The target was a metalloregulator of the ArsR/SmtB transcription factor family, from Gammaproteobacteria: MNQIDISPLALFKCLAQDTRLKTLLLLSEKGPLCVCDLTESLKLSQPKISRHLADLRACQLVTDERRGKWVYYHLNPALPHWVTSVLNTTLNNNSEYLGEALSQLCCATTCD

The starting binder was a 112-residue nanobody: EVQLVESGGGLVQAGGSLRLSCVASGITISNRMMAWYRQPPGNERDWVATIHSSETAYADSVKGRFTVSRDNAKNTLYLQMNSLEPEDTATYYCWDFKYDIWGQGTLVTVSS

The two are predicted to dock like this:
């Protein structure tokens, strides 16, 4: 079994930041996104988004995939079910928290 | 209504192969985080493989023998199981992250 072993405290400490939580929820809903998708969706600078992605990666909540010259981020496929349940429940019951971020992705171009 | 229906299980001799299917209805499976789990007789449900977009991950016990994939046109998730061993005997379940739903499972029995 190679699923990630993350404690509840570690999980919630990692998620206790507005931008990190929103980023993770967007990745949960939309799948692979690059930094430019996230900057347009969240209306934040690229350095800030990149820092939060690095923090999420350090928590093992996201992984990245290179597609040509661009890097795309998504949920870590090795997350245990209880973690994905927390994210899923949060997303499904708190869509207003993401505000317009999801609709912005509907119209965003891919990183190219 | 979102539903997942597994099929393709059966009796197979050790060393054989099977391909399991999970047909989704009520959702489009492209780019979604989905997984295969299995429950051996008398044991807990164990993670097998996850797919999210083009990223995949596998439990060590199946790595190199099993392959998860999807066919977006058929709205179907697959698990190709090769080099089957008696220890692979289990009920196999398909799981969807967003709705946190499971199929009813398909039984795979591997005999020597």
């Amino acid at each position: 079994m190679n699923q990630i072993d993350i404690s509840p405290l570690a999980l919630f400490k990692c998620l206790a930041q507005d931008t990190r939580l929103k980023t993770l929820l967007l990745l949960s809903e939309k799948g692979p996104l690059c930094v430019c998708d996230l900057t347009e969706s969240l209306k934040l600078s690229q350095p800030k988004i990149s820092r939060h992605l690095a923090d999420l990666r350090a928590c093992q909540l996201v992984t990245d995939e290179r597609r040509g010259k661009w890097v795309y981020y998504h949920l870590n496929p090795a997350l245990p079910h209880w973690v994905t349940s927390v994210l899923n429940t949060t997303l499904n019951n708190n869509s207003e928290y993401l505000g317009e971020a999801l609709s912005q992705l509907c119209c965003a171009t891919t990183c190219d | 209504e979102v539903q997942l229906v597994e099929s393709g299980g059966g009796l197979v001799q050790a060393g054989g192969s099977l391909r399991l299917s999970c047909v989704a209805s009520g959702i489009t499976i492209s780019n979604r985080m989905m997984a295969w789990y299995r429950q051996p007789p008398g044991n807990e449900r164990d993670w097998v493989a996850t797919i999210h977009s083009s990223e995949t991950a596998y439990a060590d016990s199946v790595k190199g023998r099993f392959t998860v994939s999807r066919d977006n046109a058929k709205n179907t998730l697959y698990l190709q199981m090769n080099s089957l061993e008696p220890e692979d005997t289990a009920t196999y379940y398909c799981w969807d992250f967003k709705y946190d739903i499971w199929g009813q499972g398909t039984l795979v029995t591997v005999s020597s």

Residues are numbered sequentially along each chain, without an antibody numbering scheme. The binder's CDR3 lay against the target's helices, around Ser28, Glu29 and the stretch from His81 to Asn92. CDR2 faced the target's strand residues Glu65, Arg67 and His74 and its loop prolines, Pro32 and Pro77, while the framework reached the target's N-terminus.

All structures and binding outcomes here were computed, not measured. Each step was compared with the best design so far, called the reference.

## Step 1: T50D and D100H

Pairing T50D in CDR2 with D100H in CDR3 greatly reduced predicted binding. The binder's Thr50 had packed on the target's Pro77 and hydrogen-bonded to its backbone, while Asp100 had bonded to the target's His81. The variant had no reliable docked position, and neither change could be blamed individually.

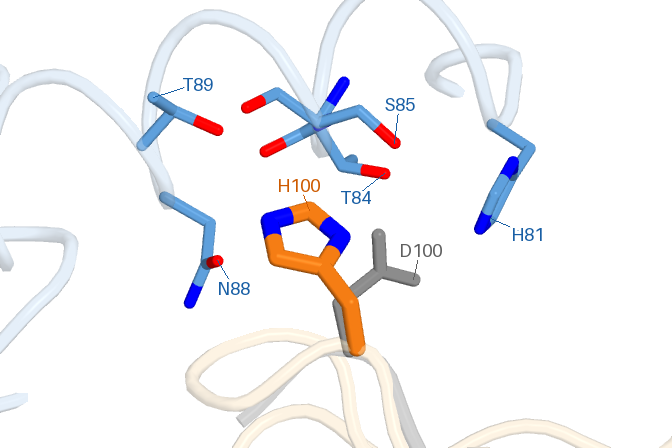
D100H overlaid on the earlier pose near His81 and Ser85, with the old side chain gray, the new one orange and target residues blue. Dashes in these pictures mark polar contacts in a single prediction; some don't hold up in repeat predictions, and the text doesn't count them.

## Step 2: A57P

With A57P in CDR2, predicted binding improved, and this became the reference. Like alanine, proline rested against the target's Pro77. Nearby, the binder's Ser53 gained contacts with the target's Glu65 and His74, though hydrogen bonds were lost elsewhere. Proline's restricted backbone may have settled the loop.

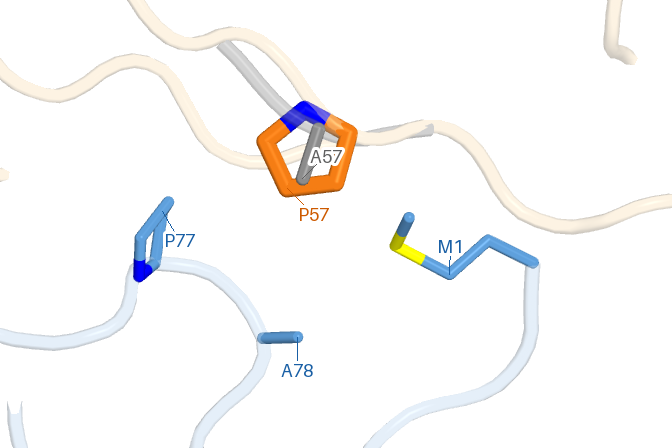
A57P beside the target's Met1, Pro77 and Ala78.

## Step 3: F97W

The CDR3 change F97W reduced predicted binding. Phenylalanine had nestled among the target's Ser28, Leu75, Thr84 and Asn88. Tryptophan kept those partners and added Leu91, so the contacts did not explain the loss. The larger ring may have fitted less comfortably.

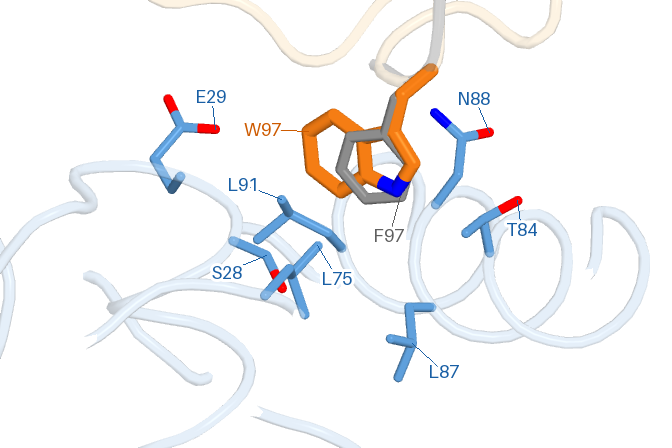
F97W among target residues including Ser28, Thr84, Asn88 and Leu91.

## Step 4: D100E

Predicted binding was also reduced by D100E. Aspartate had hydrogen-bonded to the target's His81 and Ser85, whereas glutamate kept His81 and reached Asn88 instead. Since the charge was the same, the shorter side chain probably suited this helix better.

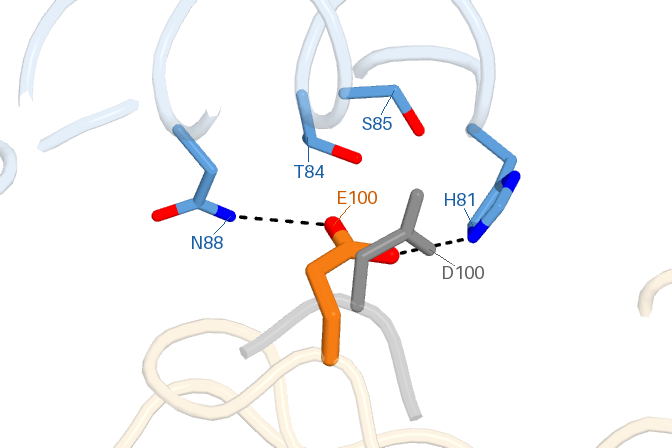
D100E with the target's His81, Ser85 and Asn88.

## Step 5: W95L

W95L, in CDR3, sharply reduced predicted binding. Tryptophan had covered the target's His81 and Thr84 and hydrogen-bonded to His81; leucine only packed against His81. The binder's Phe97 also lost its packing on the target's Ser28, Leu75 and Asn88, suggesting that the large ring helped position its neighbour.

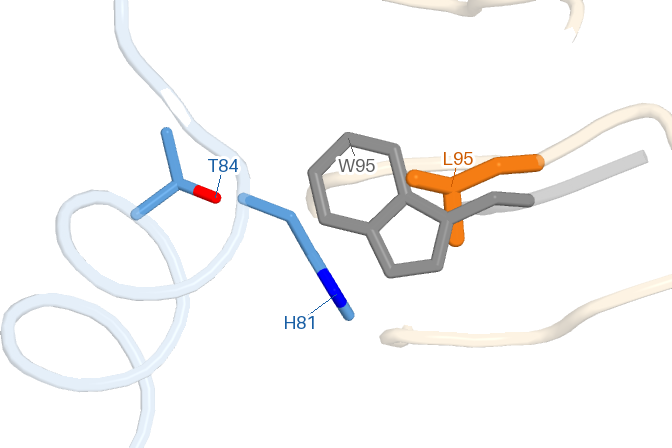
W95L facing the target's His81 and Thr84.

## Step 6: Y58W

Y58W in CDR2 left predicted binding essentially unchanged, and the reference stayed. Both residues met the target's Met1 through a hydrogen bond between backbones, which need not depend on the side chain.

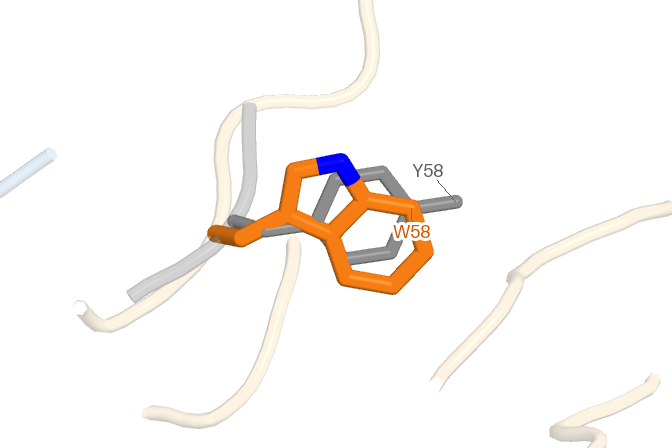
Y58W, with no target residue near enough to be drawn.

## Step 7: S53V and D100S

Combining S53V in CDR2 with D100S greatly reduced predicted binding. The binder's Ser53 had hydrogen-bonded to the target's Glu65 and Arg67, which valine's side chain cannot do, and the acid facing His81 was removed too. No dependable pose emerged, leaving each change's share unknown.

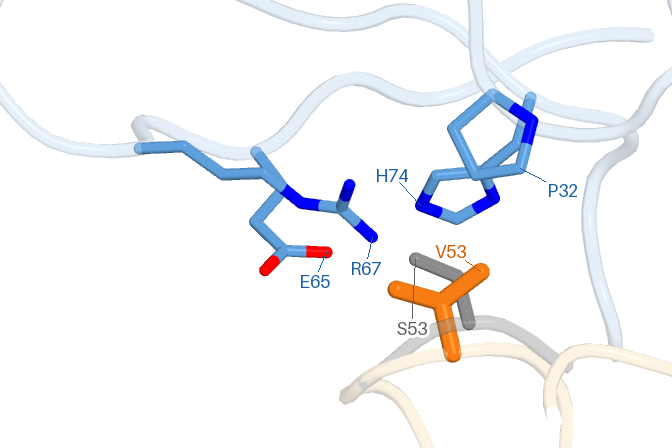
S53V near the target's Pro32, Glu65, Arg67 and His74.

## Step 8: T50S and S53G

Predicted binding was reduced when T50S and S53G were made together. Serine preserved threonine's contacts with the target's Pro77, but glycine gave up Ser53's contacts with the target's Glu65, Arg67 and His74. That loss was a plausible cause, although neither change was tested alone.

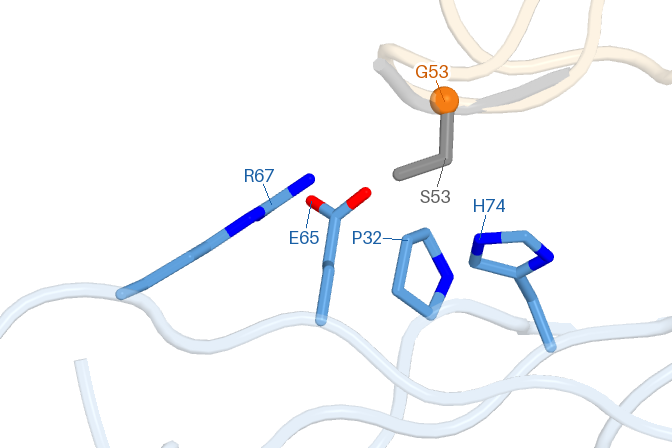
S53G near the target's Glu65, Arg67 and His74.

## Step 9: E55Y

The CDR2 change E55Y improved predicted binding and was carried forward. Glutamate had hydrogen-bonded to the target's Thr63 and packed on His74 and Pro77. Tyrosine kept the Thr63 bond and lay against Pro32 and His74. An uncharged ring plausibly suited these cyclic side chains, and it removed an acid from near the target's Glu65.

The pose also shifted, so the gain may not have been purely local. The binder's Met33 moved from the target's Pro77 toward Ser28 and His74, Trp47 picked up Pro77, and Thr50 lost its hydrogen bond.

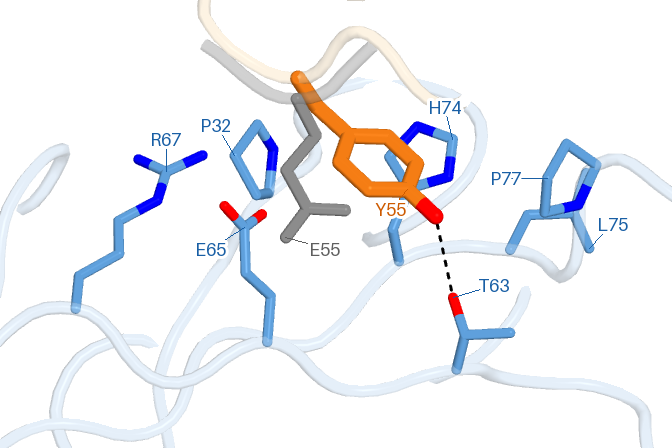
E55Y near the target's Pro32, Thr63 and His74, with the old binder overlaid on the new pose.

## Step 10: K98R

K98R in CDR3 made no real difference to predicted binding and was not kept. Arginine preserved lysine's salt bridge to the target's Glu29 and its backbone hydrogen bond to Asn92. Additional bonds to the target's Leu91 and Asn92 brought no evident benefit.

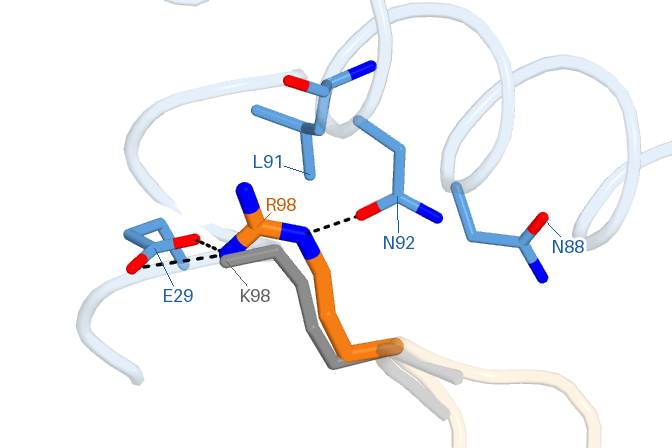
K98R with the target's Glu29, Leu91 and Asn92.

## Step 11: S53R and P57A

Together, S53R and P57A improved predicted binding, giving a new reference. In the shifted pose, the binder's Ser53 had only grazed the target's Gly31 and Pro32. Arginine hydrogen-bonded to the backbone of the target's Lys30 and Gly31, despite Lys30's positive charge.

Restoring alanine at 57 loosened that position's contact with the target's Pro77, while the binder's Thr50 and Tyr55 gained packing there. Arginine's new bonds were a likely contributor, but the two changes were not separated.

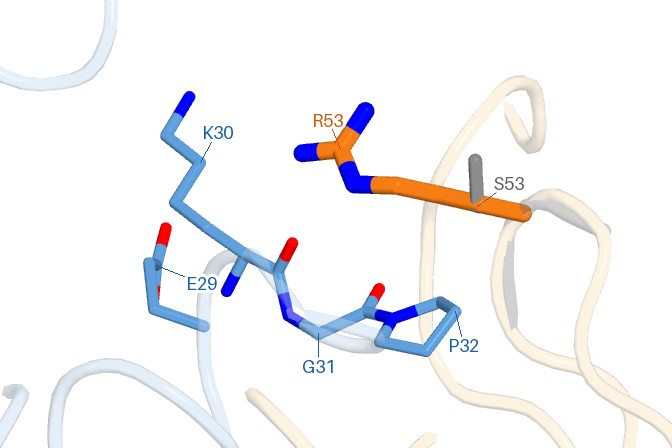
S53R beside the target's Glu29, Lys30, Gly31 and Pro32.

## Step 12: S54A and W95Y

S54A in CDR2, combined with W95Y, strongly reduced predicted binding. Alanine lost serine's hydrogen bond to the target's Arg67. Tyrosine bonded to the target's His81 but lacked tryptophan's contact with Thr84, and the binder's Phe97 slipped off the target's Leu87 and Leu91. This resembled step 5, though the pair alone could not establish the cause.

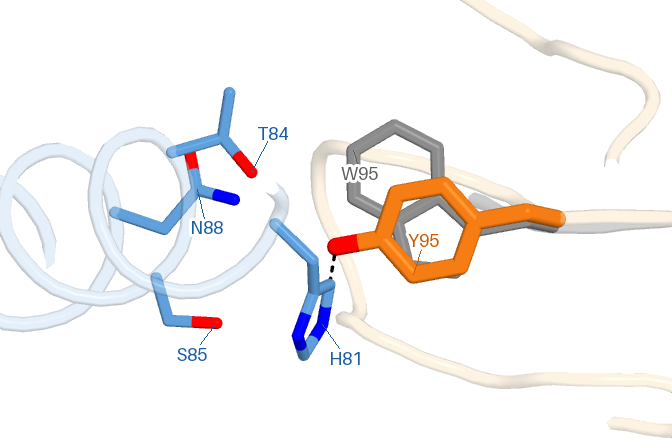
W95Y with the target's His81, Thr84, Ser85 and Asn88.

## Step 13: Y55N and D100Q

Predicted binding was much reduced by Y55N with D100Q. The binder gave up both the ring covering the target's Pro32, His74 and Pro77 and the acid bonded to His81. Its placement became too uncertain to read new contacts, and either change might have been responsible.

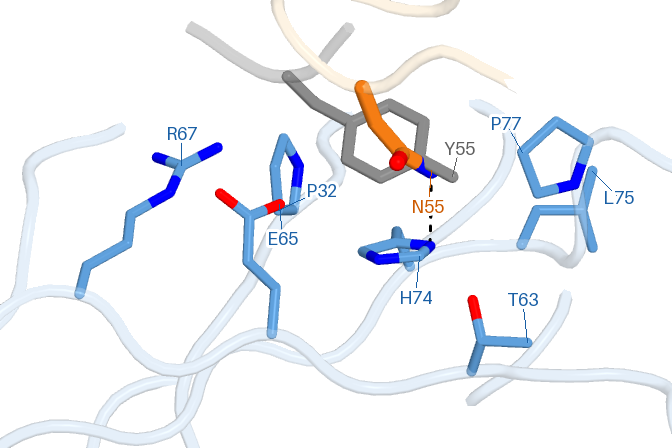
Y55N near the target's Pro32, Thr63, His74 and Pro77.

## Step 14: S54F

After S54F, predicted binding was about the same, so the reference stood. Phenylalanine traded serine's hydrogen bond to the target's Arg67 for packing on Pro32, Arg67 and Tyr72, while the binder's Arg53 stopped packing on the target's Lys30. Gains and losses may have cancelled.

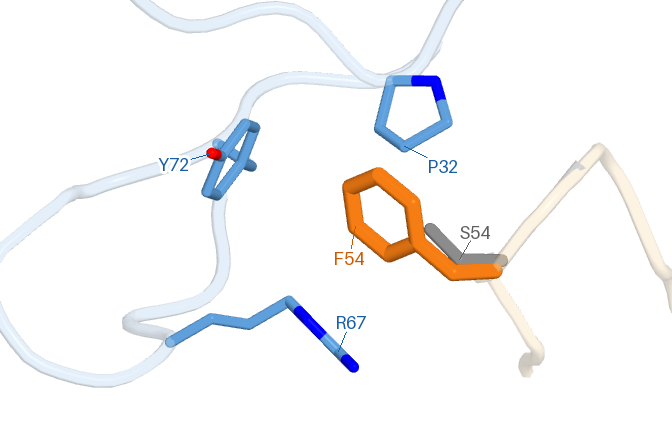
S54F against the target's Pro32, Arg67 and Tyr72.

## Step 15: A59K

A59K, at the end of CDR2, left predicted binding unchanged and was set aside. Alanine had just brushed the target's Met1, and lysine only skimmed Met1 and Asn2. The binder's Asp60 gained contact with the target's Asn2, to no apparent effect.

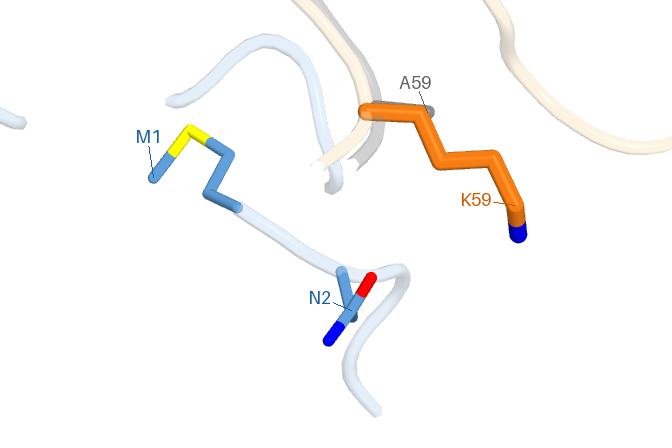
A59K near the target's Met1 and Asn2.

## Step 16: K98E

The charge reversal K98E heavily reduced predicted binding. The backbone bond to the target's Asn92 survived, but the salt bridge to Glu29 gave way to two acids close together, and the binder's Phe97 lost contact with the target's Leu91. Since arginine had been tolerated, positive charge appeared to matter here.

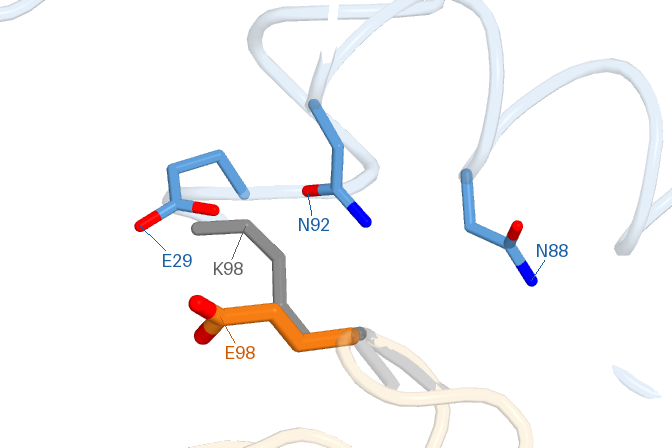
K98E with the target's Glu29, Asn88 and Asn92.

## Step 17: S54A

On its own, S54A left predicted binding effectively unchanged and was not adopted. Alanine scarcely reached the target's Arg67, so serine's hydrogen bond seemed dispensable. This pointed to W95Y as the main cause of the loss in step 12.

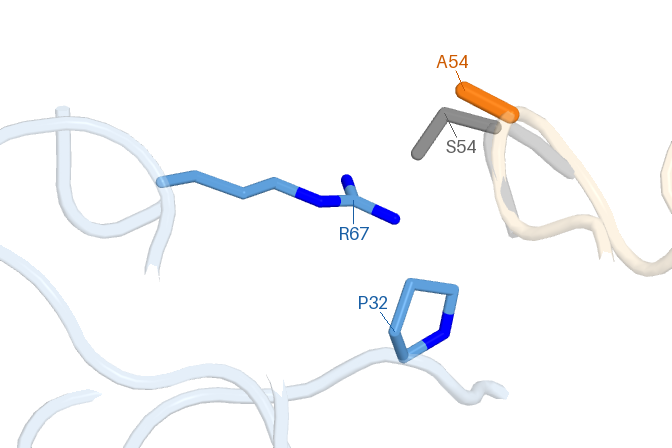
S54A near the target's Pro32 and Arg67.

## Step 18: A59G

Predicted binding held steady with A59G, and the reference was retained. Glycine lost alanine's faint contact with the target's Met1. As with lysine, the result suggested that this side chain contributed little.

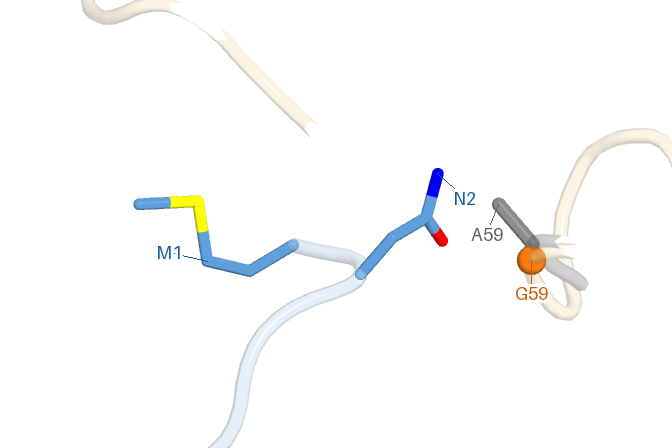
A59G near the target's Met1 and Asn2.

## The resulting design

The best design came from step 11: EVQLVESGGGLVQAGGSLRLSCVASGITISNRMMAWYRQPPGNERDWVATIHRSYTAYADSVKGRFTVSRDNAKNTLYLQMNSLEPEDTATYYCWDFKYDIWGQGTLVTVSS

It differed from the start only by E55Y and S53R, since A57P had been reversed. Its predicted binding was greatly improved over the starting nanobody's, and its interface was modelled with confidence.

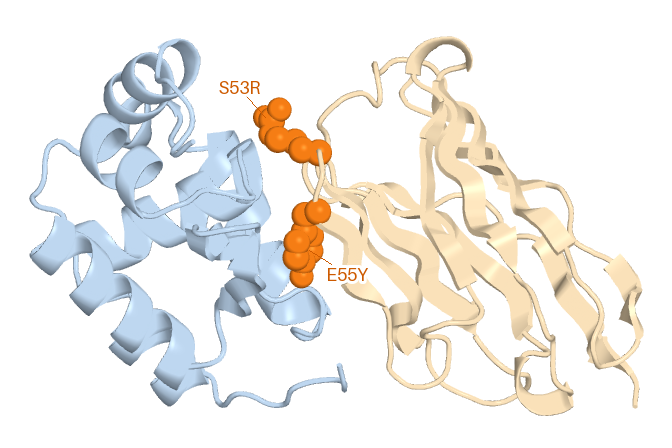
The final complex, with the target pale blue, the binder pale orange and side chains differing from the start as orange spheres.

Against the target's helices, the predictions favored keeping the original CDR3. That meant tryptophan at 95 over the target's His81 and Thr84, phenylalanine at 97 among Ser28, Thr84, Leu87, Asn88 and Leu91, and a positive charge at 98 opposite Glu29. Aspartate at 100, bonded to His81, was also preferred, although only glutamate was tested there in isolation.

In CDR2, they favored tyrosine at 55 against the target's Pro32, His74 and Thr63. Arginine at 53, reaching the backbone of the target's Lys30 and Gly31, was favored in combination with alanine at 57. Binder positions 54, 58 and 59 tolerated the replacements tried.

The predictions argued against a smaller side chain at 95, a larger ring at 97, an acid at 98 and a longer acid at 100. Extra contacts alone were a poor guide: this target appeared to want side chains matched to each patch in size and charge.